Scientist: The target is a Streptomyces type II toxin-antitoxin system RelE/ParE family toxin: MTATAPGYTHVFSVEARAEYQGLSPQDRALVDMAVGLLEKDPYPDKGTAPEGPDARRAFINGDLSLRYGVHRHHLVIAEINGRADRDFLFGSDR

The starting nanobody, numbered sequentially, is: QVQLVETGGGLVQPGGSLRLSCTASGFTGKPYYMTWYRQAPGKQRELVAVINPSGTATNYTDSVRGRFTISRDNTKNMVYLQMNSLKPEDTAVYYCNVNSAGSWGQGTQVTVSS

This is the structural model for those sequences.
């Protein structure tokens, strides 16, 4: 933790909120905790990667990832990808 | 496929401490968040703590905040849960996991009893 780092608050896009509401309760809780970690550090050394010019992807676990961006002091969650999408995103070469 | 082995559980008196360990193997180099869950008899499994892949940020459920500390040693592929000031309400089987819809380990039993 750095005492000089600004705080971030998150917002879900309309699409991400719909995806969030479709998750199991366990997956929603995991997303909530993971988003809290990104609010503390949106650019960690590991676990995220750039995805286009204005977004990043956080790889929460083998089943879940988040597409997000930082705009001023907001962490904008643009997409939440489920298992079927995860297979497409991570496992196309497996 | 990731394999997870939880160790470090045991019987402890209220106010005592335990340190749980989670060994993860089978990763192919993809970064991961690691989570601890627990399941008490007759209850649903609940999230306890999460740590980001680098180990620089952590989050906790309210009932354990200030008492439990999650940490990791990526050189050993180990994740830990230091549990202090244990209460009877912490009695549960504890699991670590990287895939909430996938495979679970056997877990490790923690029993806090006077």
């Amino acid at each position: 933790m750095t005492a000089t780092a600004p705080g971030y608050t998150h917002v879900f896009s309309v699409e991400a909120r719909a995806e969030y509401q479709g998750l199991s309760p366990q997956d929603r809780a995991l997303v909530d905790m993971a988003v809290g970690l990104l609010e503390k550090d949106p650019y960690p050394d590991k676990g995220t990667a750039p995805e286009g010019p204005d977004a990043r992807r956080a790889f929460i676990n083998g089943d879940l990832s988040l597409r997000y961006g930082v705009h001023r002091h907001h962490l904008v969650i643009a997409e939440i990808n489920g298992r079927a999408d995860r297979d497409f995103l991570f496992g196309s070469d497996r | 496929q990731v394999q997870l082995v939880e160790t470090g559980g045991g019987l402890v008196q209220p106010g005592g401490s335990l340190r749980l360990s989670c060994t993860a193997s089978g990763f192919t180099g993809k970064p991961y968040y690691m989570t601890w869950y627990r399941q008490a008899p007759g209850k649903q499994r609940e999230l306890v703590a999460v740590i980001n892949p680098s180990g620089t940020a952590t989050n906790y459920t309210d009932s354990v905040r200030g008492r439990f500390t999650i940490s990791r040693d990526n050189t050993k592929n180990m994740v830990y849960l230091q549990m202090n000031s244990l209460k009877p309400e912490d009695t549960a089987v504890y699991y670590c996991n990287v895939n909430s819809a996938g495979s679970w380990g056997q877990g490790t039993q923690v029993t806090v009893s006077s």

All structures and binding outcomes here are computed predictions, not laboratory measurements.

What happens with K to Q at position 30 and G to H at position 102 of the binder?

Colleague: Computed binding is about the same, so the start remains the running best. These changes in the CDR1 and CDR3 loops remove a charge and add a ring, but neither design has a reliable placement on the target.

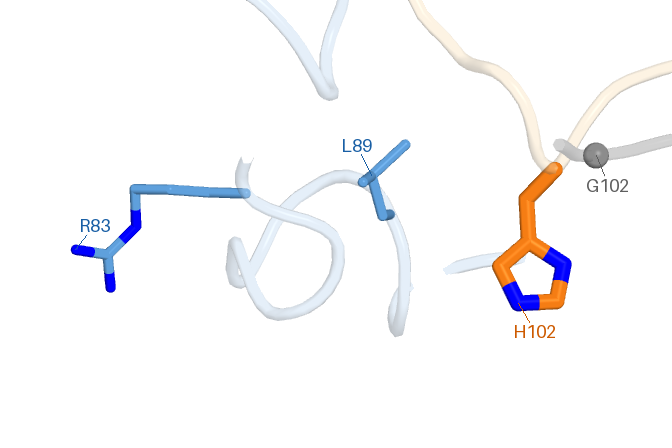
G to H at position 102 is shown with target R83 and L89, with the old side chain gray, the new orange and target residues blue. Throughout, dashed lines are the polar contacts of just the one model drawn; only those that persist from model to model count as bonds in the text.

Scientist: What about N to R at position 52, in CDR2?

Colleague: That is predicted to bind worse and is dropped. Arginine is longer and positively charged, but with placement still uncertain, contacts cannot explain the decline.

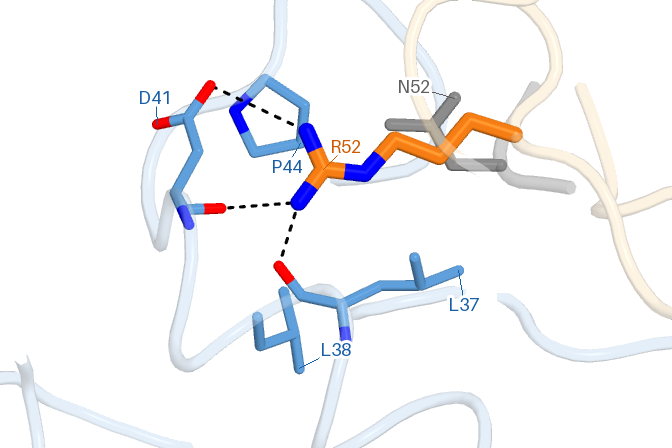
N to R at position 52 appears with target L37, L38, D41 and P44.

Scientist: And A to D at position 57 with N to Y at position 99?

Colleague: Computed binding goes up, making this the running best. The binder now has a credible pose, with Y99 in CDR3 lying against target G62, D63, R86 and F90. Binder D57 in CDR2 sits near target D41, where like charges could repel. The broad aromatic ring seems the likelier benefit, though this variant cannot separate the two.

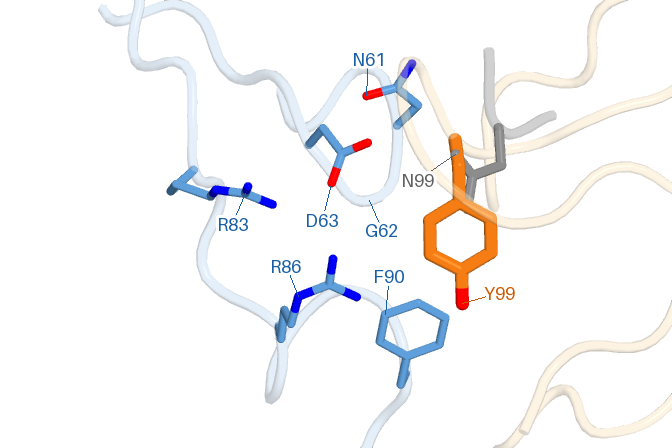
N to Y at position 99 appears with target G62, D63, R86 and F90.

Scientist: How does V to L at position 50 fare?

Colleague: It is predicted to be helpful and is kept. Valine at this CDR2 site touches only target M33, while leucine also reaches L30 and A34, probably covering this hydrophobic helix face better. Elsewhere, binder D57 gains contact with target L37, and binder V2 leaves target F90.

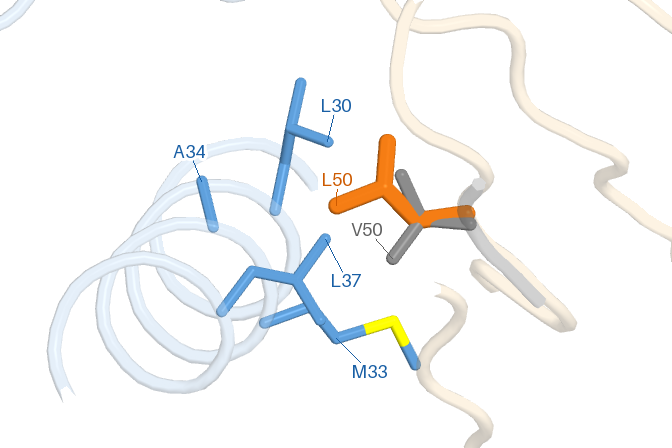
V to L at position 50 appears with target L30, M33, A34 and L37.

Scientist: What about L to V at position 50 with Y to N at position 99?

Colleague: That scores far below the running best. Binder V50 again reaches only target M33, and binder N99 keeps target G62 but loses D63, R86 and L89. Binder S100 also loses target D63. The drop exceeds the gain from leucine alone, suggesting that the tyrosine contributes too.

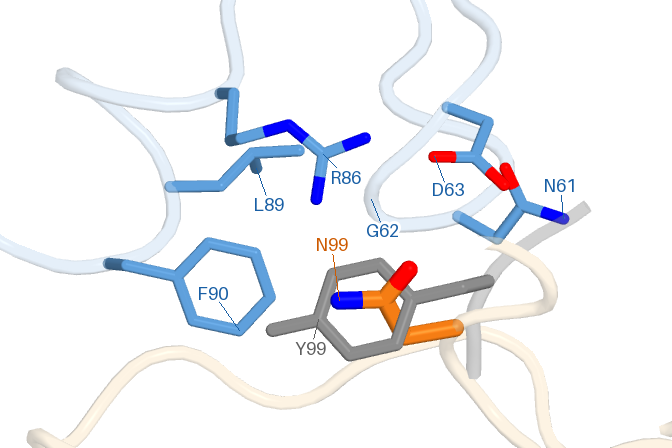
Y to N at position 99 appears with target G62, D63, R86 and L89.

Scientist: And Y to A at position 32 with L to F at position 50?

Colleague: Computed binding falls sharply, and the pose becomes uncertain. Binder Y32 in CDR1 only grazes target F59, whereas binder L50 nestles against the helix. A rigid phenyl ring may fit poorly there, but either change could be responsible.

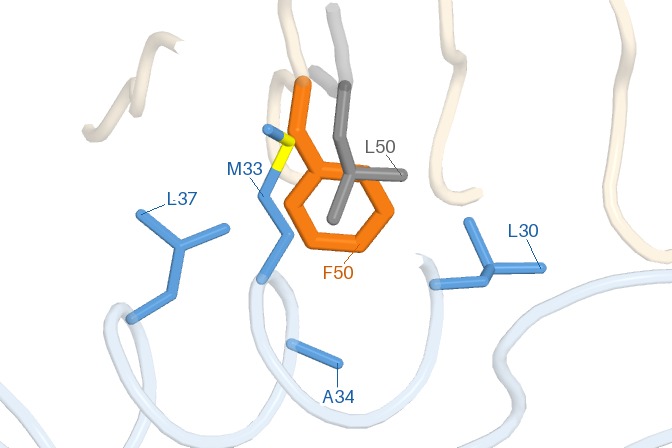
L to F at position 50 appears with target L30, M33, A34 and L37.

Scientist: What comes of Y to W at position 32 and N to Y at position 59?

Colleague: The variant is predicted to bind far worse, with no dependable placement. In the running best, N59 in CDR2 hydrogen-bonds to the backbone of target M33 and rests against M33 and L37. Tyrosine may be too long to reproduce that bond, although the bulkier residue at 32 could also interfere.

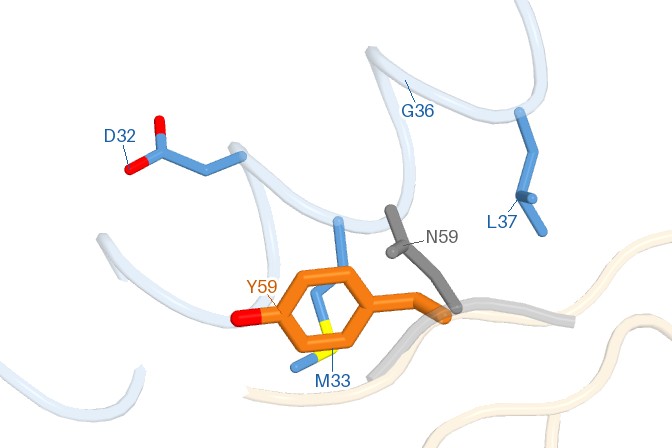
N to Y at position 59 is overlaid on the earlier pose with target D32, M33, G36 and L37.

Scientist: How about Y to T at position 33 with P to W at position 53?

Colleague: Together they are predicted to be very harmful, leaving the pose unresolved. Binder Y33 in CDR1 normally meets target L37, F59 and I60, and binder P53 in CDR2 meets target K46 and G47. Threonine probably covers less hydrophobic surface, while tryptophan may crowd the target loop.

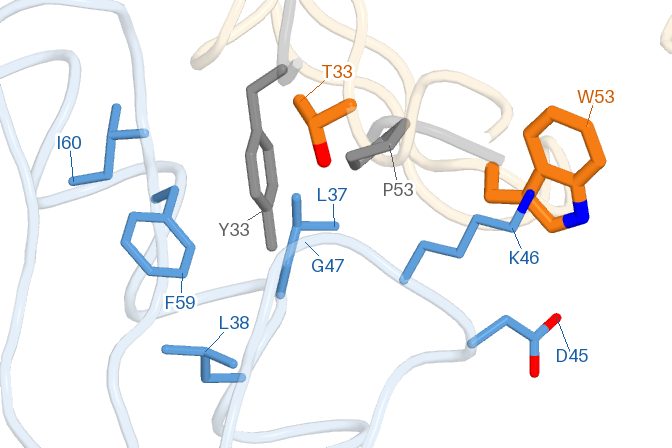
Y to T at position 33 and P to W at position 53 appear with target L37, K46, G47, F59 and I60.

Scientist: And L to W at position 50 with N to M at position 59?

Colleague: This scores far below the running best and has no convincing pose. Both original residues contact target M33. Tryptophan may overfill that space, and methionine lacks the amide that bonds to the target backbone.

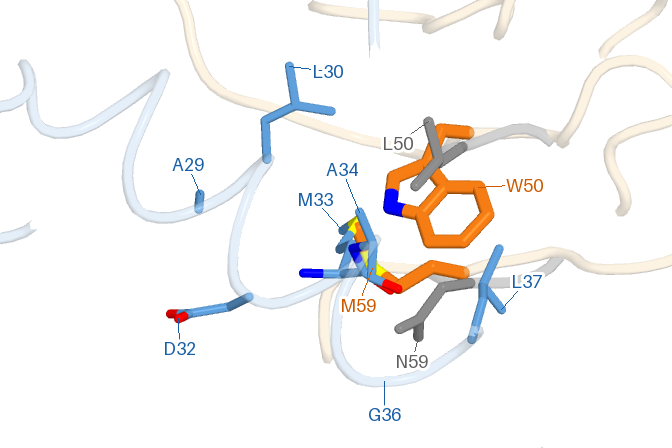
L to W at position 50 and N to M at position 59 are overlaid on the earlier pose with target L30, M33, A34 and L37.

Scientist: What about Y to L at position 33 with L to Y at position 50?

Colleague: Computed binding goes down steeply, and placement is again unreliable. The swap removes the ring beside target L37, F59 and I60 and puts one where leucine meets target L30, M33 and A34. Composition is unchanged, so shape at one or both sites seems to matter.

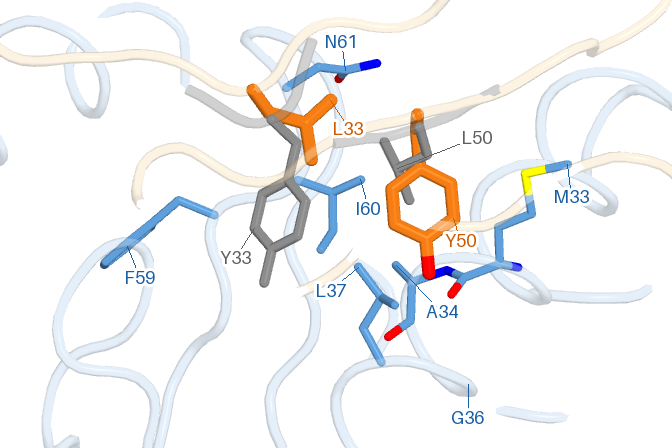
Y to L at position 33 and L to Y at position 50 are overlaid on the earlier pose with target M33, L37, F59 and I60.

Scientist: And Y to G at position 32 with A to P at position 101?

Colleague: This is predicted to bind far better and becomes the running best. Binder G32 brushes target K46 and G47 instead of F59. In CDR3, alanine's backbone hydrogen bond to target D63 gives way to proline's glancing contacts with target R86 and R94.

The whole binder shifts. Its T35 gains a hydrogen bond to target N61, and its Y33 trades target F59 for P44 and G47. Its L50 leaves target L30, and its R45 loses a backbone hydrogen bond with target Q26. Flexible glycine and constrained proline may favor this seating through loop shape, since neither touches much itself.

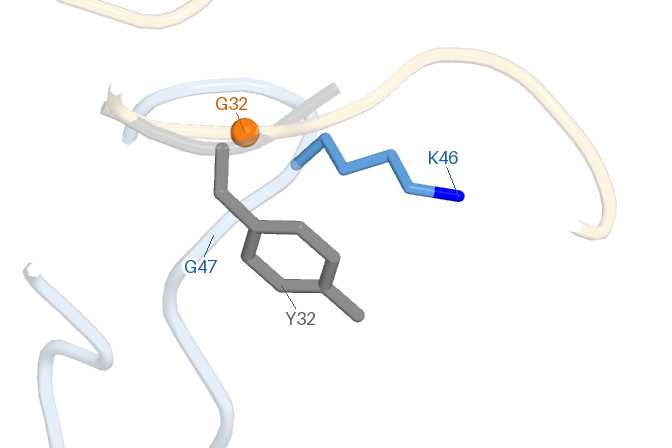
Y to G at position 32 appears with target K46 and G47, with the old binder overlaid on the new pose.

Scientist: What follows from Y to V at position 33 and L to T at position 50?

Colleague: Computed binding drops a long way, with no trustworthy pose. Binder Y33 now covers target L37, P44, G47 and I60, and binder L50 covers target M33, A34 and L37. The shorter replacements probably cannot span those surfaces, and threonine brings polarity to a hydrophobic patch.

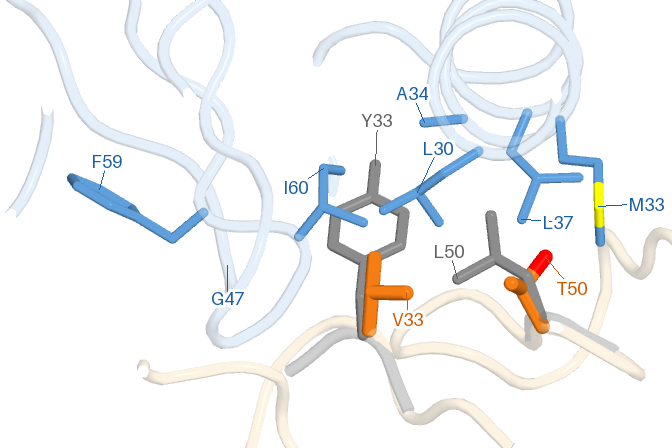
Y to V at position 33 and L to T at position 50 are overlaid on the earlier pose with target M33, A34, L37 and I60.

Scientist: How about G to W at position 29 with T to D at position 56?

Colleague: The pair scores above the running best, and both carry forward. Glycine in CDR1 skims target K46, but neither W29 nor either residue at CDR2 position 56 touches the target consistently. Elsewhere, binder D57 gains a salt bridge with target K40, and binder Y99 and P101 gain backbone hydrogen bonds to target R86. The benefit looks indirect, and the contacts do not reveal which change causes it.

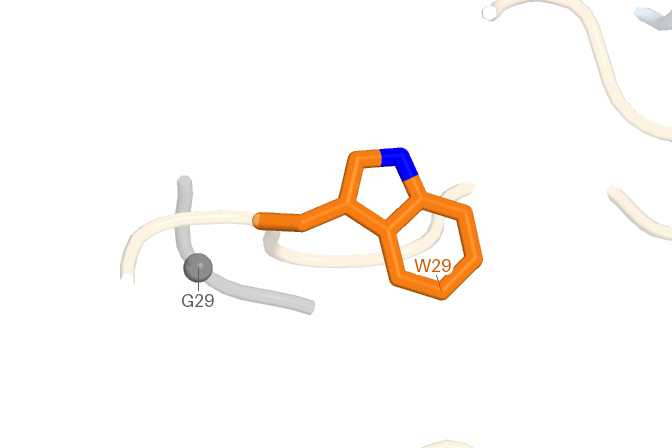
G to W at position 29 is shown with the old binder overlaid on the new pose and no target residue near enough to draw.

Scientist: And N to T at position 97 with Y to D at position 99?

Colleague: These CDR3 changes are predicted to be very harmful. Both positions lose target N61, and D99 keeps target F59 but not the bond to R86. Hydrogen bonds from binder T35, V98 and P101 to target N61, G62 and R86, respectively, also disappear. The original pair may support that wider network.

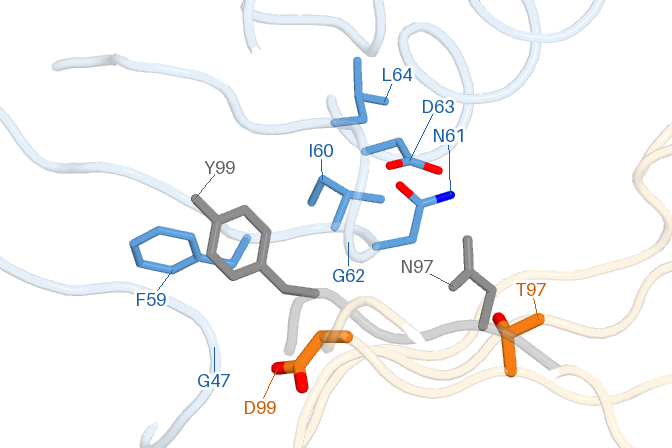
N to T at position 97 and Y to D at position 99 appear with target F59, N61 and G62.

Scientist: What does P to T at position 101 do?

Colleague: It is predicted to bind far worse. Threonine hydrogen-bonds to target D63 through backbone and side chain, replacing proline's bond to target R86. Earlier contacts return as the binder moves: its Y33, R45 and L50 meet target F59, Q26 and L30, respectively. However, binder T35 and Y37 lose hydrogen bonds to target N61, and binder L47 loses its backbone bond with target Q26. Proline apparently holds a seating worth more than the new local bonds.

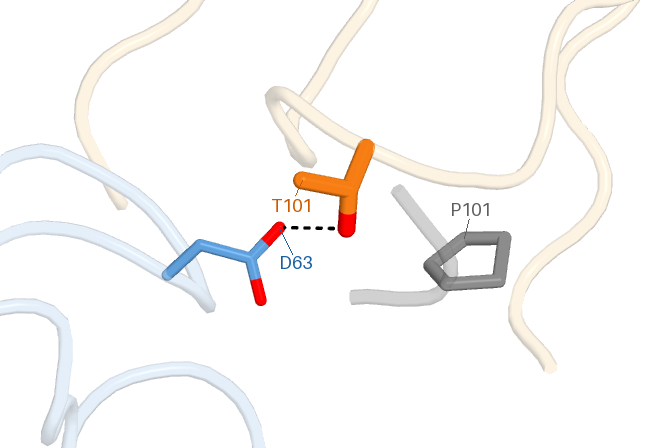
P to T at position 101 appears with target D63, with the old binder overlaid on the new pose.

Scientist: And G to N at position 32 with P to T at position 53?

Colleague: That scores far below the running best and cannot be placed reliably. Binder G32 lightly touches target G47, while binder P53 rests on target P44 and K46. Losing glycine's freedom or proline's rigidity may spoil the fit against this loop.

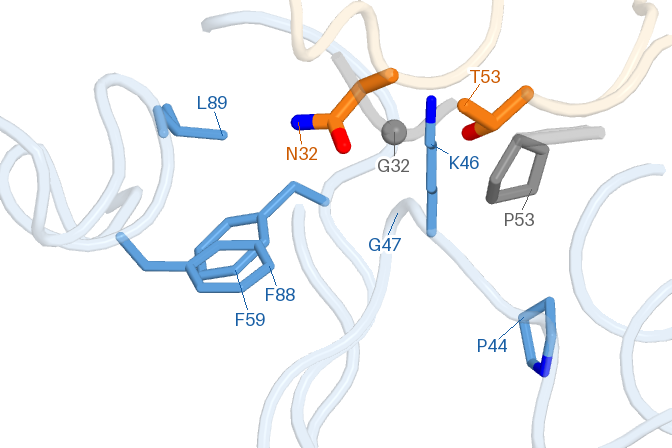
G to N at position 32 and P to T at position 53 appear with target P44, K46 and G47.

Scientist: What about Y to F at position 33 with G to N at position 102?

Colleague: Computed binding goes down, so neither is kept. Binder F33 retains target L37 and I60 but loses G47, and N102 loses glycine's backbone hydrogen bond to target R83. Binder P31 gains target K46, but the bridge to target K40 and the bonds to R86 vanish. Either the missing hydroxyl or the added side chain at 102 could be the cause.

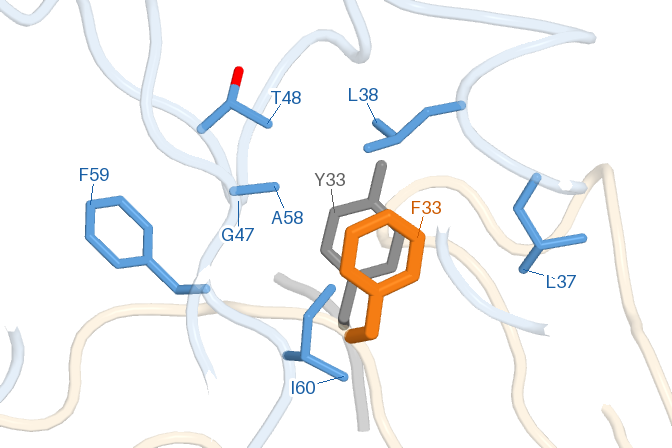
Y to F at position 33 appears with target L37, G47 and I60.

Scientist: Which design is best overall?

Colleague: The one carrying W29, G32, L50, D56, D57, Y99 and P101, which has a confidently modelled interface and is predicted to bind far better than the start: QVQLVETGGGLVQPGGSLRLSCTASGFTWKPGYMTWYRQAPGKQRELVALINPSGDDTNYTDSVRGRFTISRDNTKNMVYLQMNSLKPEDTAVYYCNVYSPGSWGQGTQVTVSS

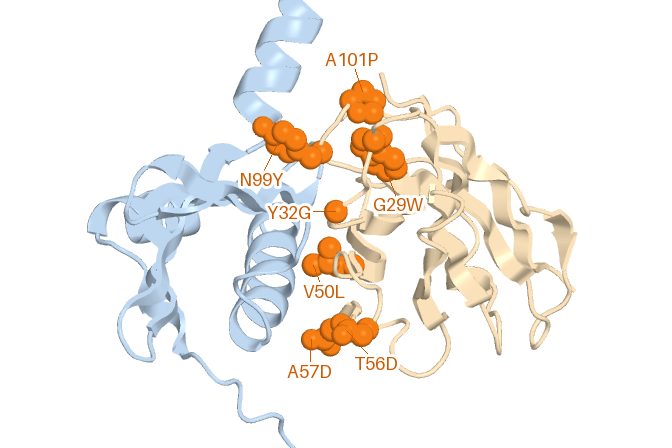
The final complex shows the target in pale blue and the binder in pale orange, with side chains that differ from the start as orange spheres.

Scientist: What does this target want from a binder?

Colleague: The predictions favor closely fitted hydrophobic cover: binder L47 and L50 along the target helix from A29 to L37, tyrosine at 33 against target L37, G47 and I60, and proline at 53 against target P44 and K46.

They also favor polar partners around that patch: binder N59 for the target M33 backbone, acidic D57 for target K40, and T35 and Y37 for target N61. In CDR3, N97 and aromatic Y99 lean on target N61, W104 just beyond meets target R83, and backbone bonds reach target G62, R83 and R86, apparently helped by proline at 101.

They disfavor valine at 50 and threonine at 101. Aromatics at 50, smaller residues at 33 or 99, and replacements at 53 or 59 also look risky, though that evidence comes only from paired changes.